# Design review: a minibinder for bS18 acetyltransferase

The target was [ribosomal protein bS18]-alanine N-acetyltransferase from Gammaproteobacteria.

Target sequence: MSARSVDLYNITPMTINDLDEVYELELASYSFPWTKEILRDCILYNYNSFSVFFNNELIGYIISKITYPETHILNLTVNTAFRRKGIGQSLINLVINDAKLRKSEDIILEVRASNNEAQALYHKLKFKSIGIRRGYYESENGREDAYVLKLSL

Starting binder: DDDDDDESNSKKFKFLLKKMDDLEEEFEEILEEFKESGGGNEEELKYLKKAFHRAMSELMRPLRKLLRNR

Co-folded model of the target and the binder:
Amino acid sequence: MSARSVDLYNITPMTINDLDEVYELELASYSFPWTKEILRDCILYNYNSFSVFFNNELIGYIISKITYPETHILNLTVNTAFRRKGIGQSLINLVINDAKLRKSEDIILEVRASNNEAQALYHKLKFKSIGIRRGYYESENGREDAYVLKLSL
Amino acid sequence: DDDDDDESNSKKFKFLLKKMDDLEEEFEEILEEFKESGGGNEEELKYLKKAFHRAMSELMRPLRKLLRNR
Repeated sequence: MSARSVDLYNITPMTINDLDEVYELELASYSFPWTKEILRDCILYNYNSFSVFFNNELIGYIISKITYPETHILNLTVNTAFRRKGIGQSLINLVINDAKLRKSEDIILEVRASNNEAQALYHKLKFKSIGIRRGYYESENGREDAYVLKLSL
Repeated sequence: DDDDDDESNSKKFKFLLKKMDDLEEEFEEILEEFKESGGGNEEELKYLKKAFHRAMSELMRPLRKLLRNR
């Protein structure tokens, strides 16, 4: 018998019923959150997105666009109280599996240069840096660079 | 600047999503036709894939600009 790090939470496809909770977590997680309208549009256009629930509370989500030949991870969010439990990795692995089924060749994402935790996760999952988008992100006193990361499938 | 007019940015975002869906649908139709005709040579298929990739990337660039404020 082996311990399962994820047996206390449930990952489901994101639906419009999740929108209010997704937006609440987005607002709580970022200084420059997406708008509710953008989140709604991602759900309505059936982006490859998943929600994570613990005791009926939404605690994380991933929003991606899977195309041939490439997949884009656009938003990955985990409630800070639930980090370091493998939830981020589980969400990314779901996107990887779906991208492979859809014959995507690569997964591409951007990440803030200052976000060392996310970068460590992506590198653990074998994403490689392929470039820098200078001044890509808004920051409190200016702009912040993004690293562009790629996973070959 | 893009955040100053949320309604206009939402309309731009929806437009880009629609164009990306239309492009994907067009490419899937081309691939199906290619497959049904017994396939062309492998070089022709690689060219079609690269052309689609470039077109999708040109739509993703402005889309990501609208999303960059996280």

All structures and effects here were computed, by comparing predicted interfaces, and none was measured.

## The two helices and the tail

The first candidate was H53Y/L67Q. In the binder's second helix, His53 hydrogen-bonded to target Glu70, and Leu67 nestled against target Trp34, Ile38 and Leu74. The predicted effect on affinity was detrimental. No reliable bound arrangement emerged, possibly because a polar amide suited Leu67's greasy site poorly.

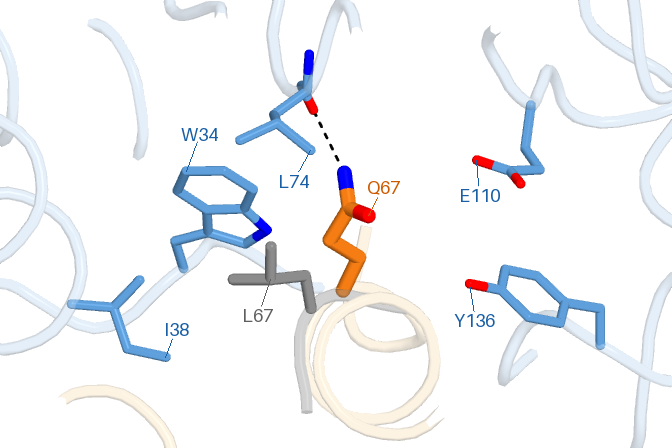
L67Q near target Trp34, Ile38 and Leu74, with the old side chain gray, the new one orange and target residues blue. Dashes in these pictures mark polar contacts in a single prediction; the text follows the consensus of the predictions, so the two can differ.

F13Y/L17V/E24D/L63E mostly altered the first helix. Phe13 lay on target Ile38, Asp41 and Cys42, and Leu17 on target Asp41, Tyr45 and Tyr47. Glu24 formed a salt bridge with target Lys65, while Leu63 grazed target Tyr47. Relative to the incumbent, the best design so far, this was likely very detrimental to binding. Its placement was uncertain, but the shorter aspartate may have strained the salt bridge.

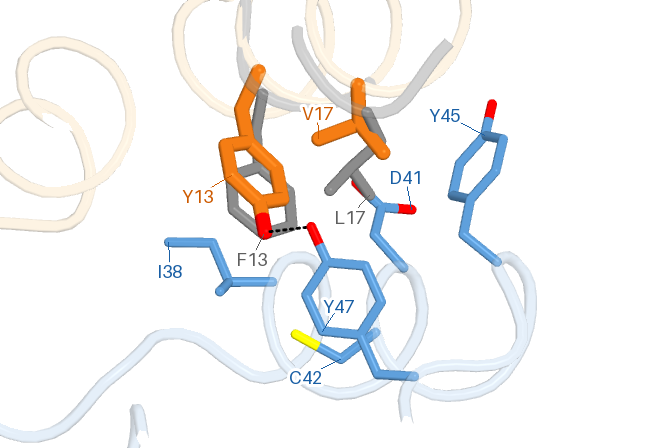
L17V and F13Y beside target Ile38, Asp41, Cys42, Tyr45 and Tyr47.

D6R/R68A changed Asp6, which had no lasting contact, and the tail's Arg68, which rested on target Tyr136 near target Arg143. The predicted consequence for complex formation was a gain, making this the incumbent. Arg6 hydrogen-bonded to the backbone of target Pro33, and Ala68 fitted against target Tyr136 and Tyr137. Binder Ser10 gained a hydrogen bond to target Thr35, although binder Asp21 lost its salt bridge to target Lys65. Both the new anchoring and relief of charge repulsion could have helped.

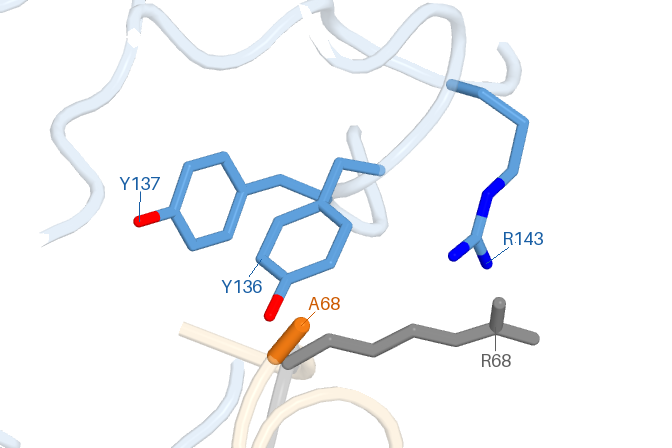
R68A with target Tyr136, Tyr137 and Arg143.

F13L/M20N/A68V/N69V replaced Phe13 on its target Ile38 patch, Met20 against target Lys65, Ala68 against the tyrosine pair, and Asn69, which brushed target Phe32 and Glu138. All told, the variant was predicted to bind far more weakly. No dependable pose was found; a smaller residue at 13 and crowding at 68 were plausible causes.

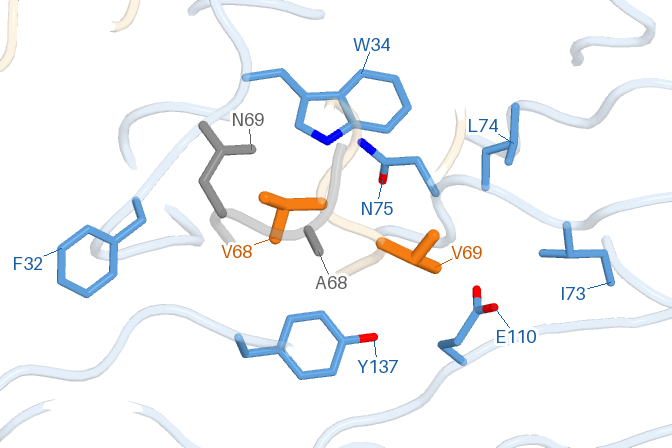
N69V and A68V laid onto the earlier design's pose, near target Phe32, Trp34 and Tyr137.

K46E/M56I involved Lys46, which had no steady partner, and Met56, which skimmed target Thr67. It appeared to have no effect on predicted binding, and the incumbent stayed. Neither new residue held a contact, suggesting that these positions contributed little.

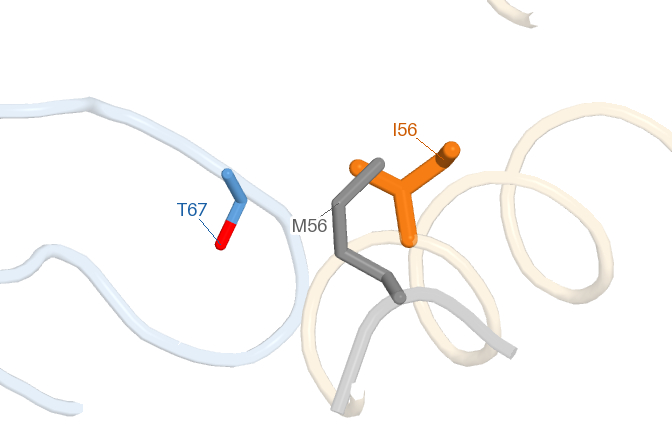
M56I beside target Thr67.

## The target's strands and neighboring helix

K14E/E24F/M60I/R64Q changed Lys14, on target Asp41 near Arg40; Glu24, paired with target Lys65; and Met60, on target Lys65 and His72. It also replaced Arg64, which bonded to target His72 and formed a salt bridge with target Glu110. Following these swaps, predicted binding was sharply reduced. The binder could not be placed with confidence, perhaps because both salt bridges were forfeited.

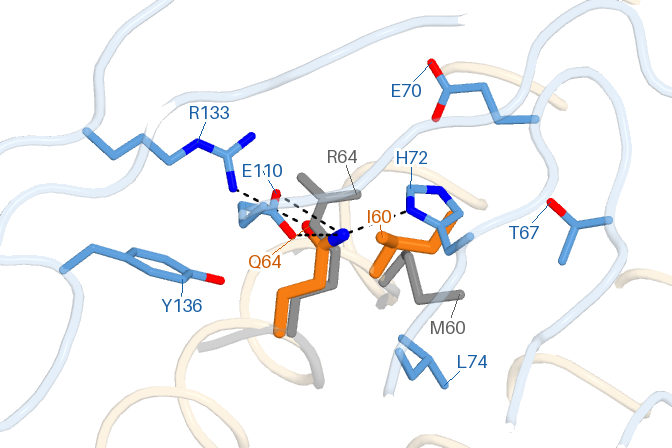
R64Q and M60I around target His72, Glu110 and Arg133.

K18M/E24A/R64E/K65N altered the same salt-bridging Glu24 and Arg64, plus binder Lys18 and Lys65, which lightly touched target Tyr45 and Tyr136, respectively. The expected effect on affinity was strongly detrimental. The pose was unresolved, though a glutamate at 64 would presumably repel target Glu110.

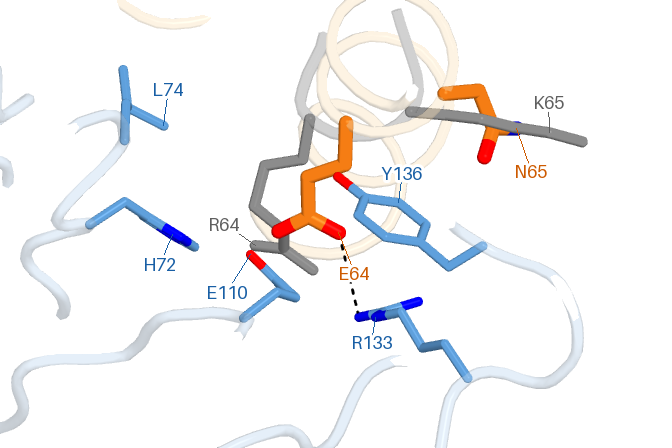
R64E and K65N near target His72, Glu110 and Tyr136.

F13L/R64L put leucines in place of the ring on target Ile38, Asp41 and Cys42 and the arginine paired with target Glu110. Compared with the incumbent, it was likely detrimental to binding. Leu13 no longer reached target Cys42. Leu64 still leaned on target His72 but lost the hydrogen bond to it and the salt bridge, while binder Arg6 and Ser10 lost their hydrogen bonds. Hydrophobic contact alone seemed an inadequate substitute.

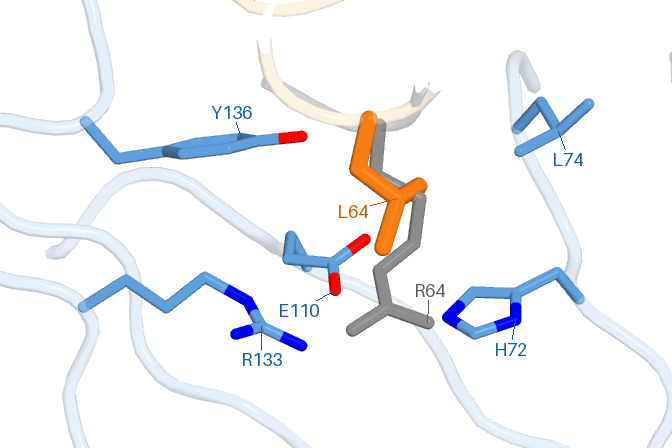
R64L among target His72, Leu74 and Glu110.

F13E/L17I/K65L/N69V changed Phe13 and Leu17, which faced the target helix carrying Asp41 and Tyr45, and binder Lys65 and Asn69, whose contacts were marginal. The modelled result for complex formation was a loss. Glu13 hydrogen-bonded to target Tyr47 but sat near the like-charged target Asp41, and Ile17 moved toward target Lys65. Leu65 settled on target Tyr136, and Val69 stayed peripheral. Trading the ring for an acid probably disturbed the first helix, whose Arg6 and Ser10 lost their original hydrogen bonds.

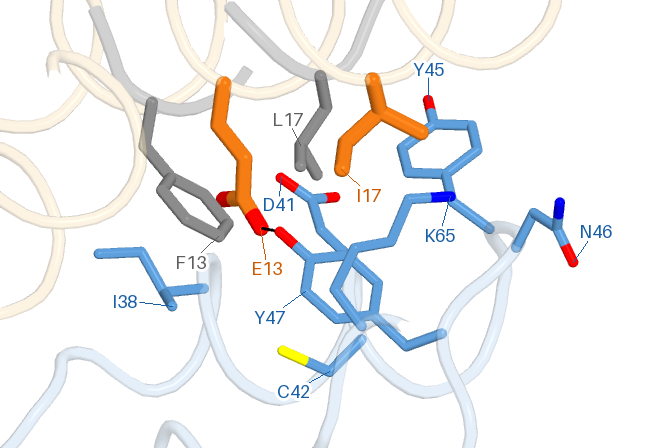
F13E and L17I with target Asp41, Tyr45, Tyr47 and Lys65.

S10P/F13D/E24S/R64K replaced Ser10, bonded to target Thr35, together with Phe13 on target Ile38 and the salt-bridge formers Glu24 and Arg64. Overall, it was computed to bind much more weakly. With no trustworthy pose and a proline liable to distort the helix, it left open whether lysine could stand in for Arg64.

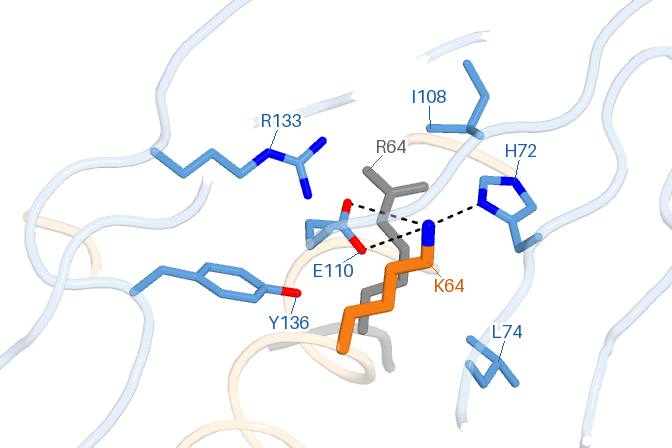
R64K near target His72, Glu110 and Arg133.

## The tail and the helix edges

D21I/A55K/S57R/R70Q changed Asp21, on target Tyr45, and the unengaged Ala55 and Ser57. It also replaced the terminal Arg70, which paired with target Glu26 and bonded to target Tyr30 and Asn75. These swaps appeared to improve predicted binding and were carried forward. Arg57 formed a salt bridge with target Glu70, Ile21 lay on target Tyr45, and Lys55 remained free. Gln70 gave up the Glu26 pairing but bonded to the backbone of target Phe32. The new charge pair and a nonpolar neighbor for the tyrosine may both have contributed.

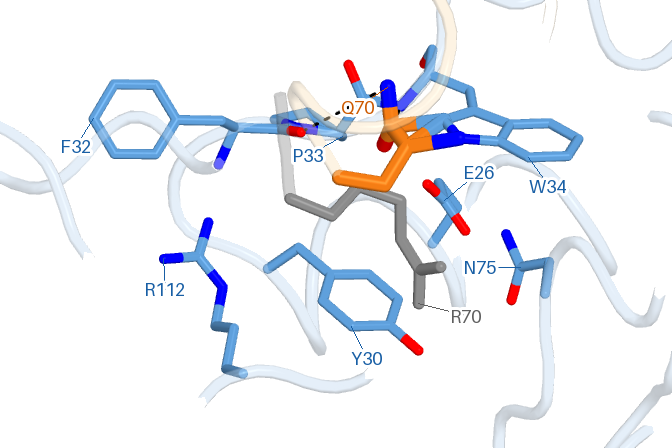
R70Q among target Glu26, Tyr30, Phe32, Trp34 and Asn75.

L17A/F27Y altered Leu17, now resting on target Tyr45, and Phe27, which no longer had a steady contact. Afterward, predicted binding was enhanced, and this became the incumbent. Ala17 kept the Tyr45 contact and binder Lys18 joined it, while Tyr27 stayed clear of the target. A smaller side chain may have let the helix sit closer, although the contacts did not establish this.

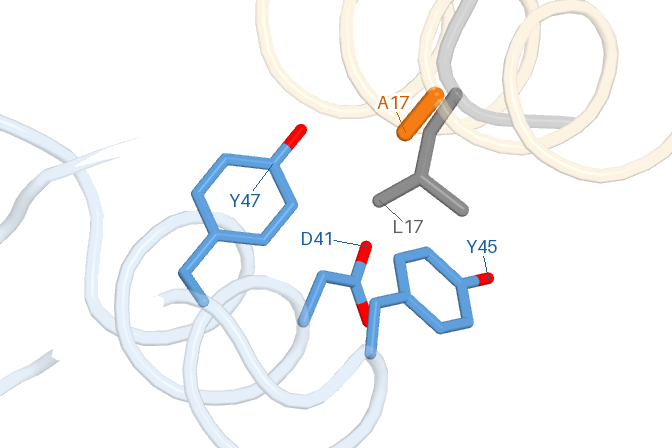
L17A with target Asp41, Tyr45 and Tyr47.

S10F/E24I/A68I/Q70H replaced Ser10, bonded to target Thr35; Glu24, paired with target Lys65; Ala68, on the tyrosine pair; and Gln70, by then bonded to target Glu26 and Asn75. The computed effect on affinity was severely detrimental. No convincing complex formed in the model, plausibly because polar contacts were removed and bulk was added at close-fitting sites.

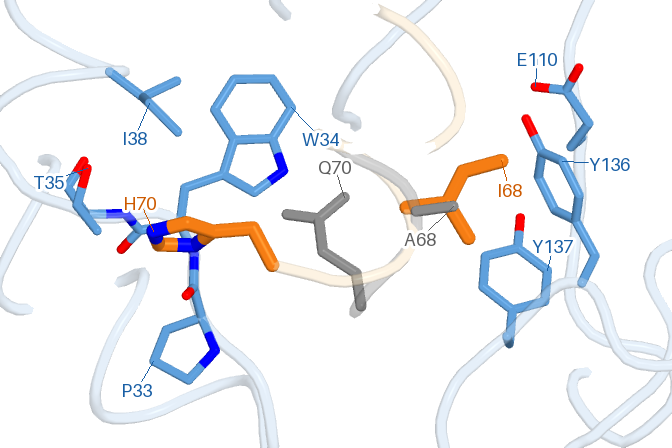
Q70H and A68I laid onto the earlier design's pose, near target Trp34, Tyr136 and Tyr137.

D2R/M20I/H53E/M56I changed the unengaged Asp2, Met20 on target Lys65, His53 on target Tyr68 and Pro69, and Met56 on target Thr67. It was likely beneficial for binding and replaced the incumbent. Glu53 kept both contacts and added a hydrogen bond to target Tyr68, while binder Glu24 gained one to target Thr67. Arg2 and the isoleucines made only glancing contact. Since M56I had been part of a neutral candidate, Glu53 was a plausible, unproven source of the gain.

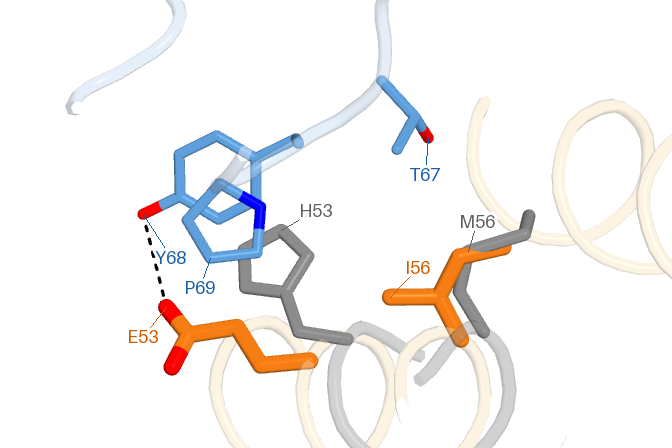
H53E and M56I beside target Thr67, Tyr68 and Pro69.

## Around target Trp34 and the tyrosine loops

S10H/L67F enlarged Ser10, bonded to target Thr35, and Leu67, set against target Trp34, Ile38 and Leu74. On balance, it was expected to bind far more weakly. Phe67 kept those contacts and reached target Cys42, while His10 bonded to target Asp41 instead. However, binder Lys14 lost its salt bridge to that aspartate, and Arg6 and Lys18 also lost contacts, suggesting that extra bulk unsettled the first helix.

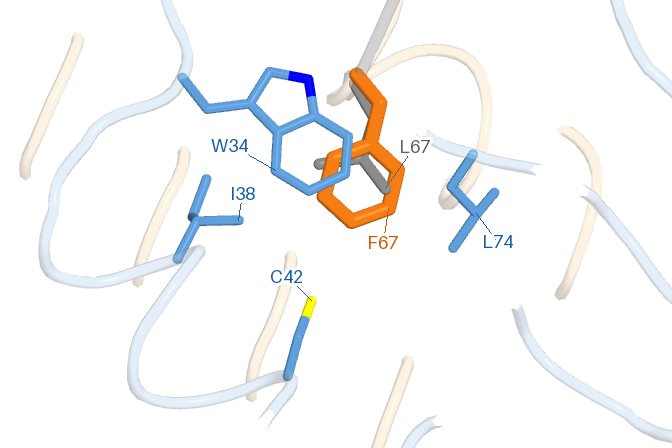
L67F against target Trp34, Ile38, Cys42 and Leu74.

R2M/K14R/E53R/L67E altered Arg2, grazing target Phe32; Lys14, paired with target Asp41; Glu53, bonded to target Tyr68; and Leu67 in its nonpolar site. It appeared to impair predicted binding greatly. Met2 was unengaged, Arg14 preserved its salt bridge, and Arg53 exchanged Tyr68 for salt bridges with target Glu105 and Asp106. Glu67 retained only target Trp34, so lost hydrophobic packing probably outweighed the new charge pairs.

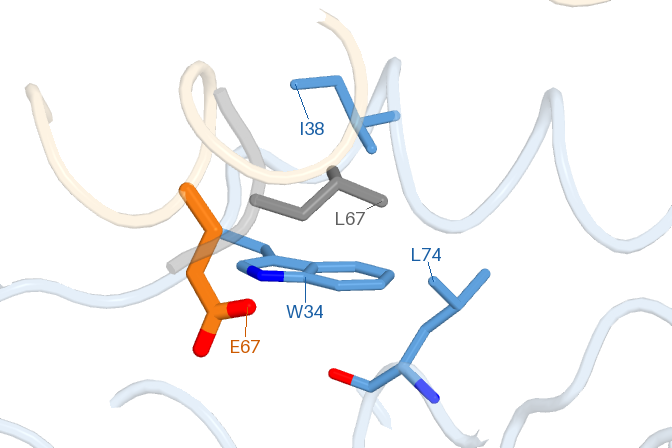
L67E with target Trp34, Ile38 and Leu74.

E53Q/A68N introduced amides in place of Glu53, bonded to target Tyr68, and Ala68, on target Tyr136 and Tyr137. Modelled binding was reduced as a result. Gln53 kept only target Pro69. Asn68 still met both tyrosines, but binder Gln70 lost its hydrogen bonds to target Tyr30 and Asn75, hinting that the larger residue displaced the tail.

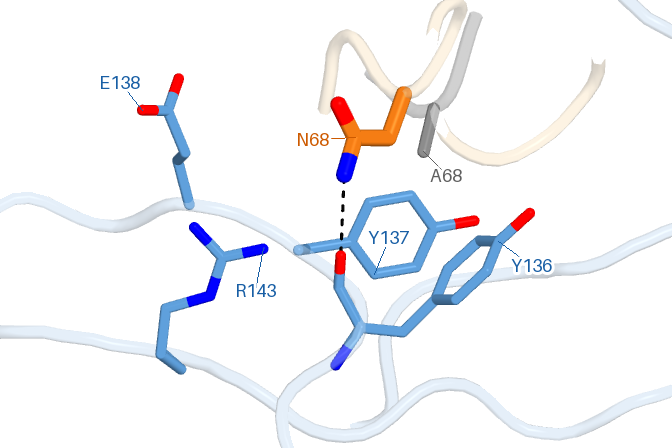
A68N near target Tyr136, Tyr137 and Arg143.

N9D/F13M/K65H/L67K changed Asn9, brushing target Ile38; Phe13, on target Ile38, Asp41, Cys42 and Tyr47; binder Lys65, on target Tyr136; and Leu67, beside target Trp34. The predicted effect on affinity was highly detrimental. The pose shifted, and Lys67 left the nonpolar site for target Tyr137, probably because its charge was unwelcome there. Asp9 stayed marginal, Met13 kept most of the ring's contacts, and His65 retained only a backbone hydrogen bond.

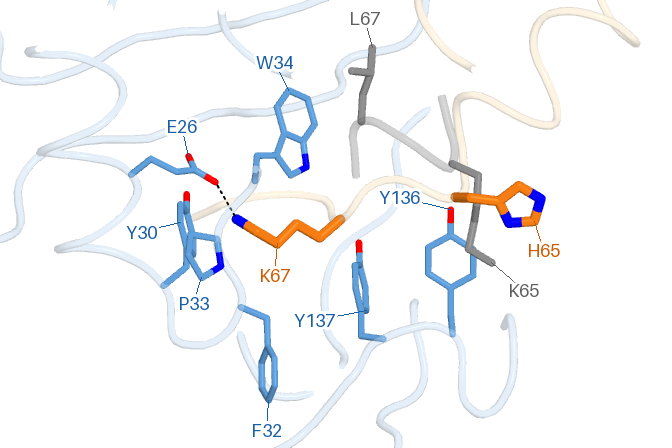
L67K and K65H, with the old binder laid onto the new pose, near target Trp34, Tyr136 and Tyr137.

## What the target favors

The best design combined D6R/R68A, D21I/A55K/S57R/R70Q, L17A/F27Y and D2R/M20I/H53E/M56I. Its interface was modelled confidently, and it was predicted to bind far better than the start.

Final binder: DRDDDRESNSKKFKFLAKKIIDLEEEYEEILEEFKESGGGNEEELKYLKKAFERKIRELMRPLRKLLANQ

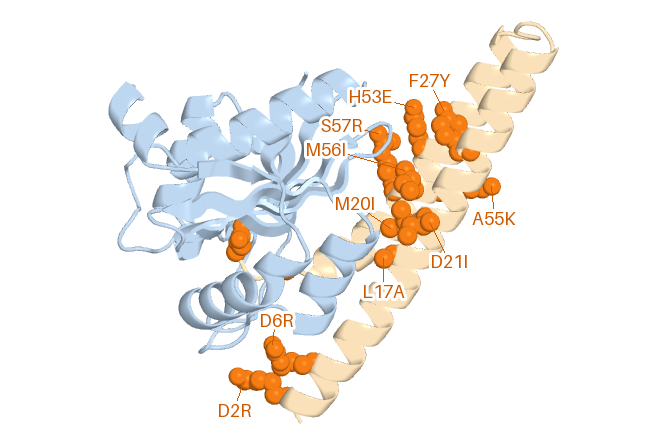
The final complex, with the target pale blue, the binder pale orange and side chains that differ from the start as orange spheres.

Swaps always came in groups, so individual preferences remained inferences. The predictions favored two hydrophobic anchors on the binder: Phe13 on target Ile38, Cys42 and Tyr47, and Leu67 on target Trp34, Ile38 and Leu74. They also favored salt bridges from binder Glu24 to target Lys65 and from binder Arg64 to target Glu110. Every candidate that replaced one of these four fared worse.

Around that core, they favored small residues at binder positions 10, 17 and 68, a positive charge at 14 for target Asp41, and Glu53 for target Tyr68. Binder Arg6 reached the backbone of target Pro33, Arg57 paired with target Glu70, and Gln70 tied the tail to target Tyr30 and Asn75. The predictions argued against polar, charged or larger residues at 67, acids at 13, and added bulk at 10 or 68.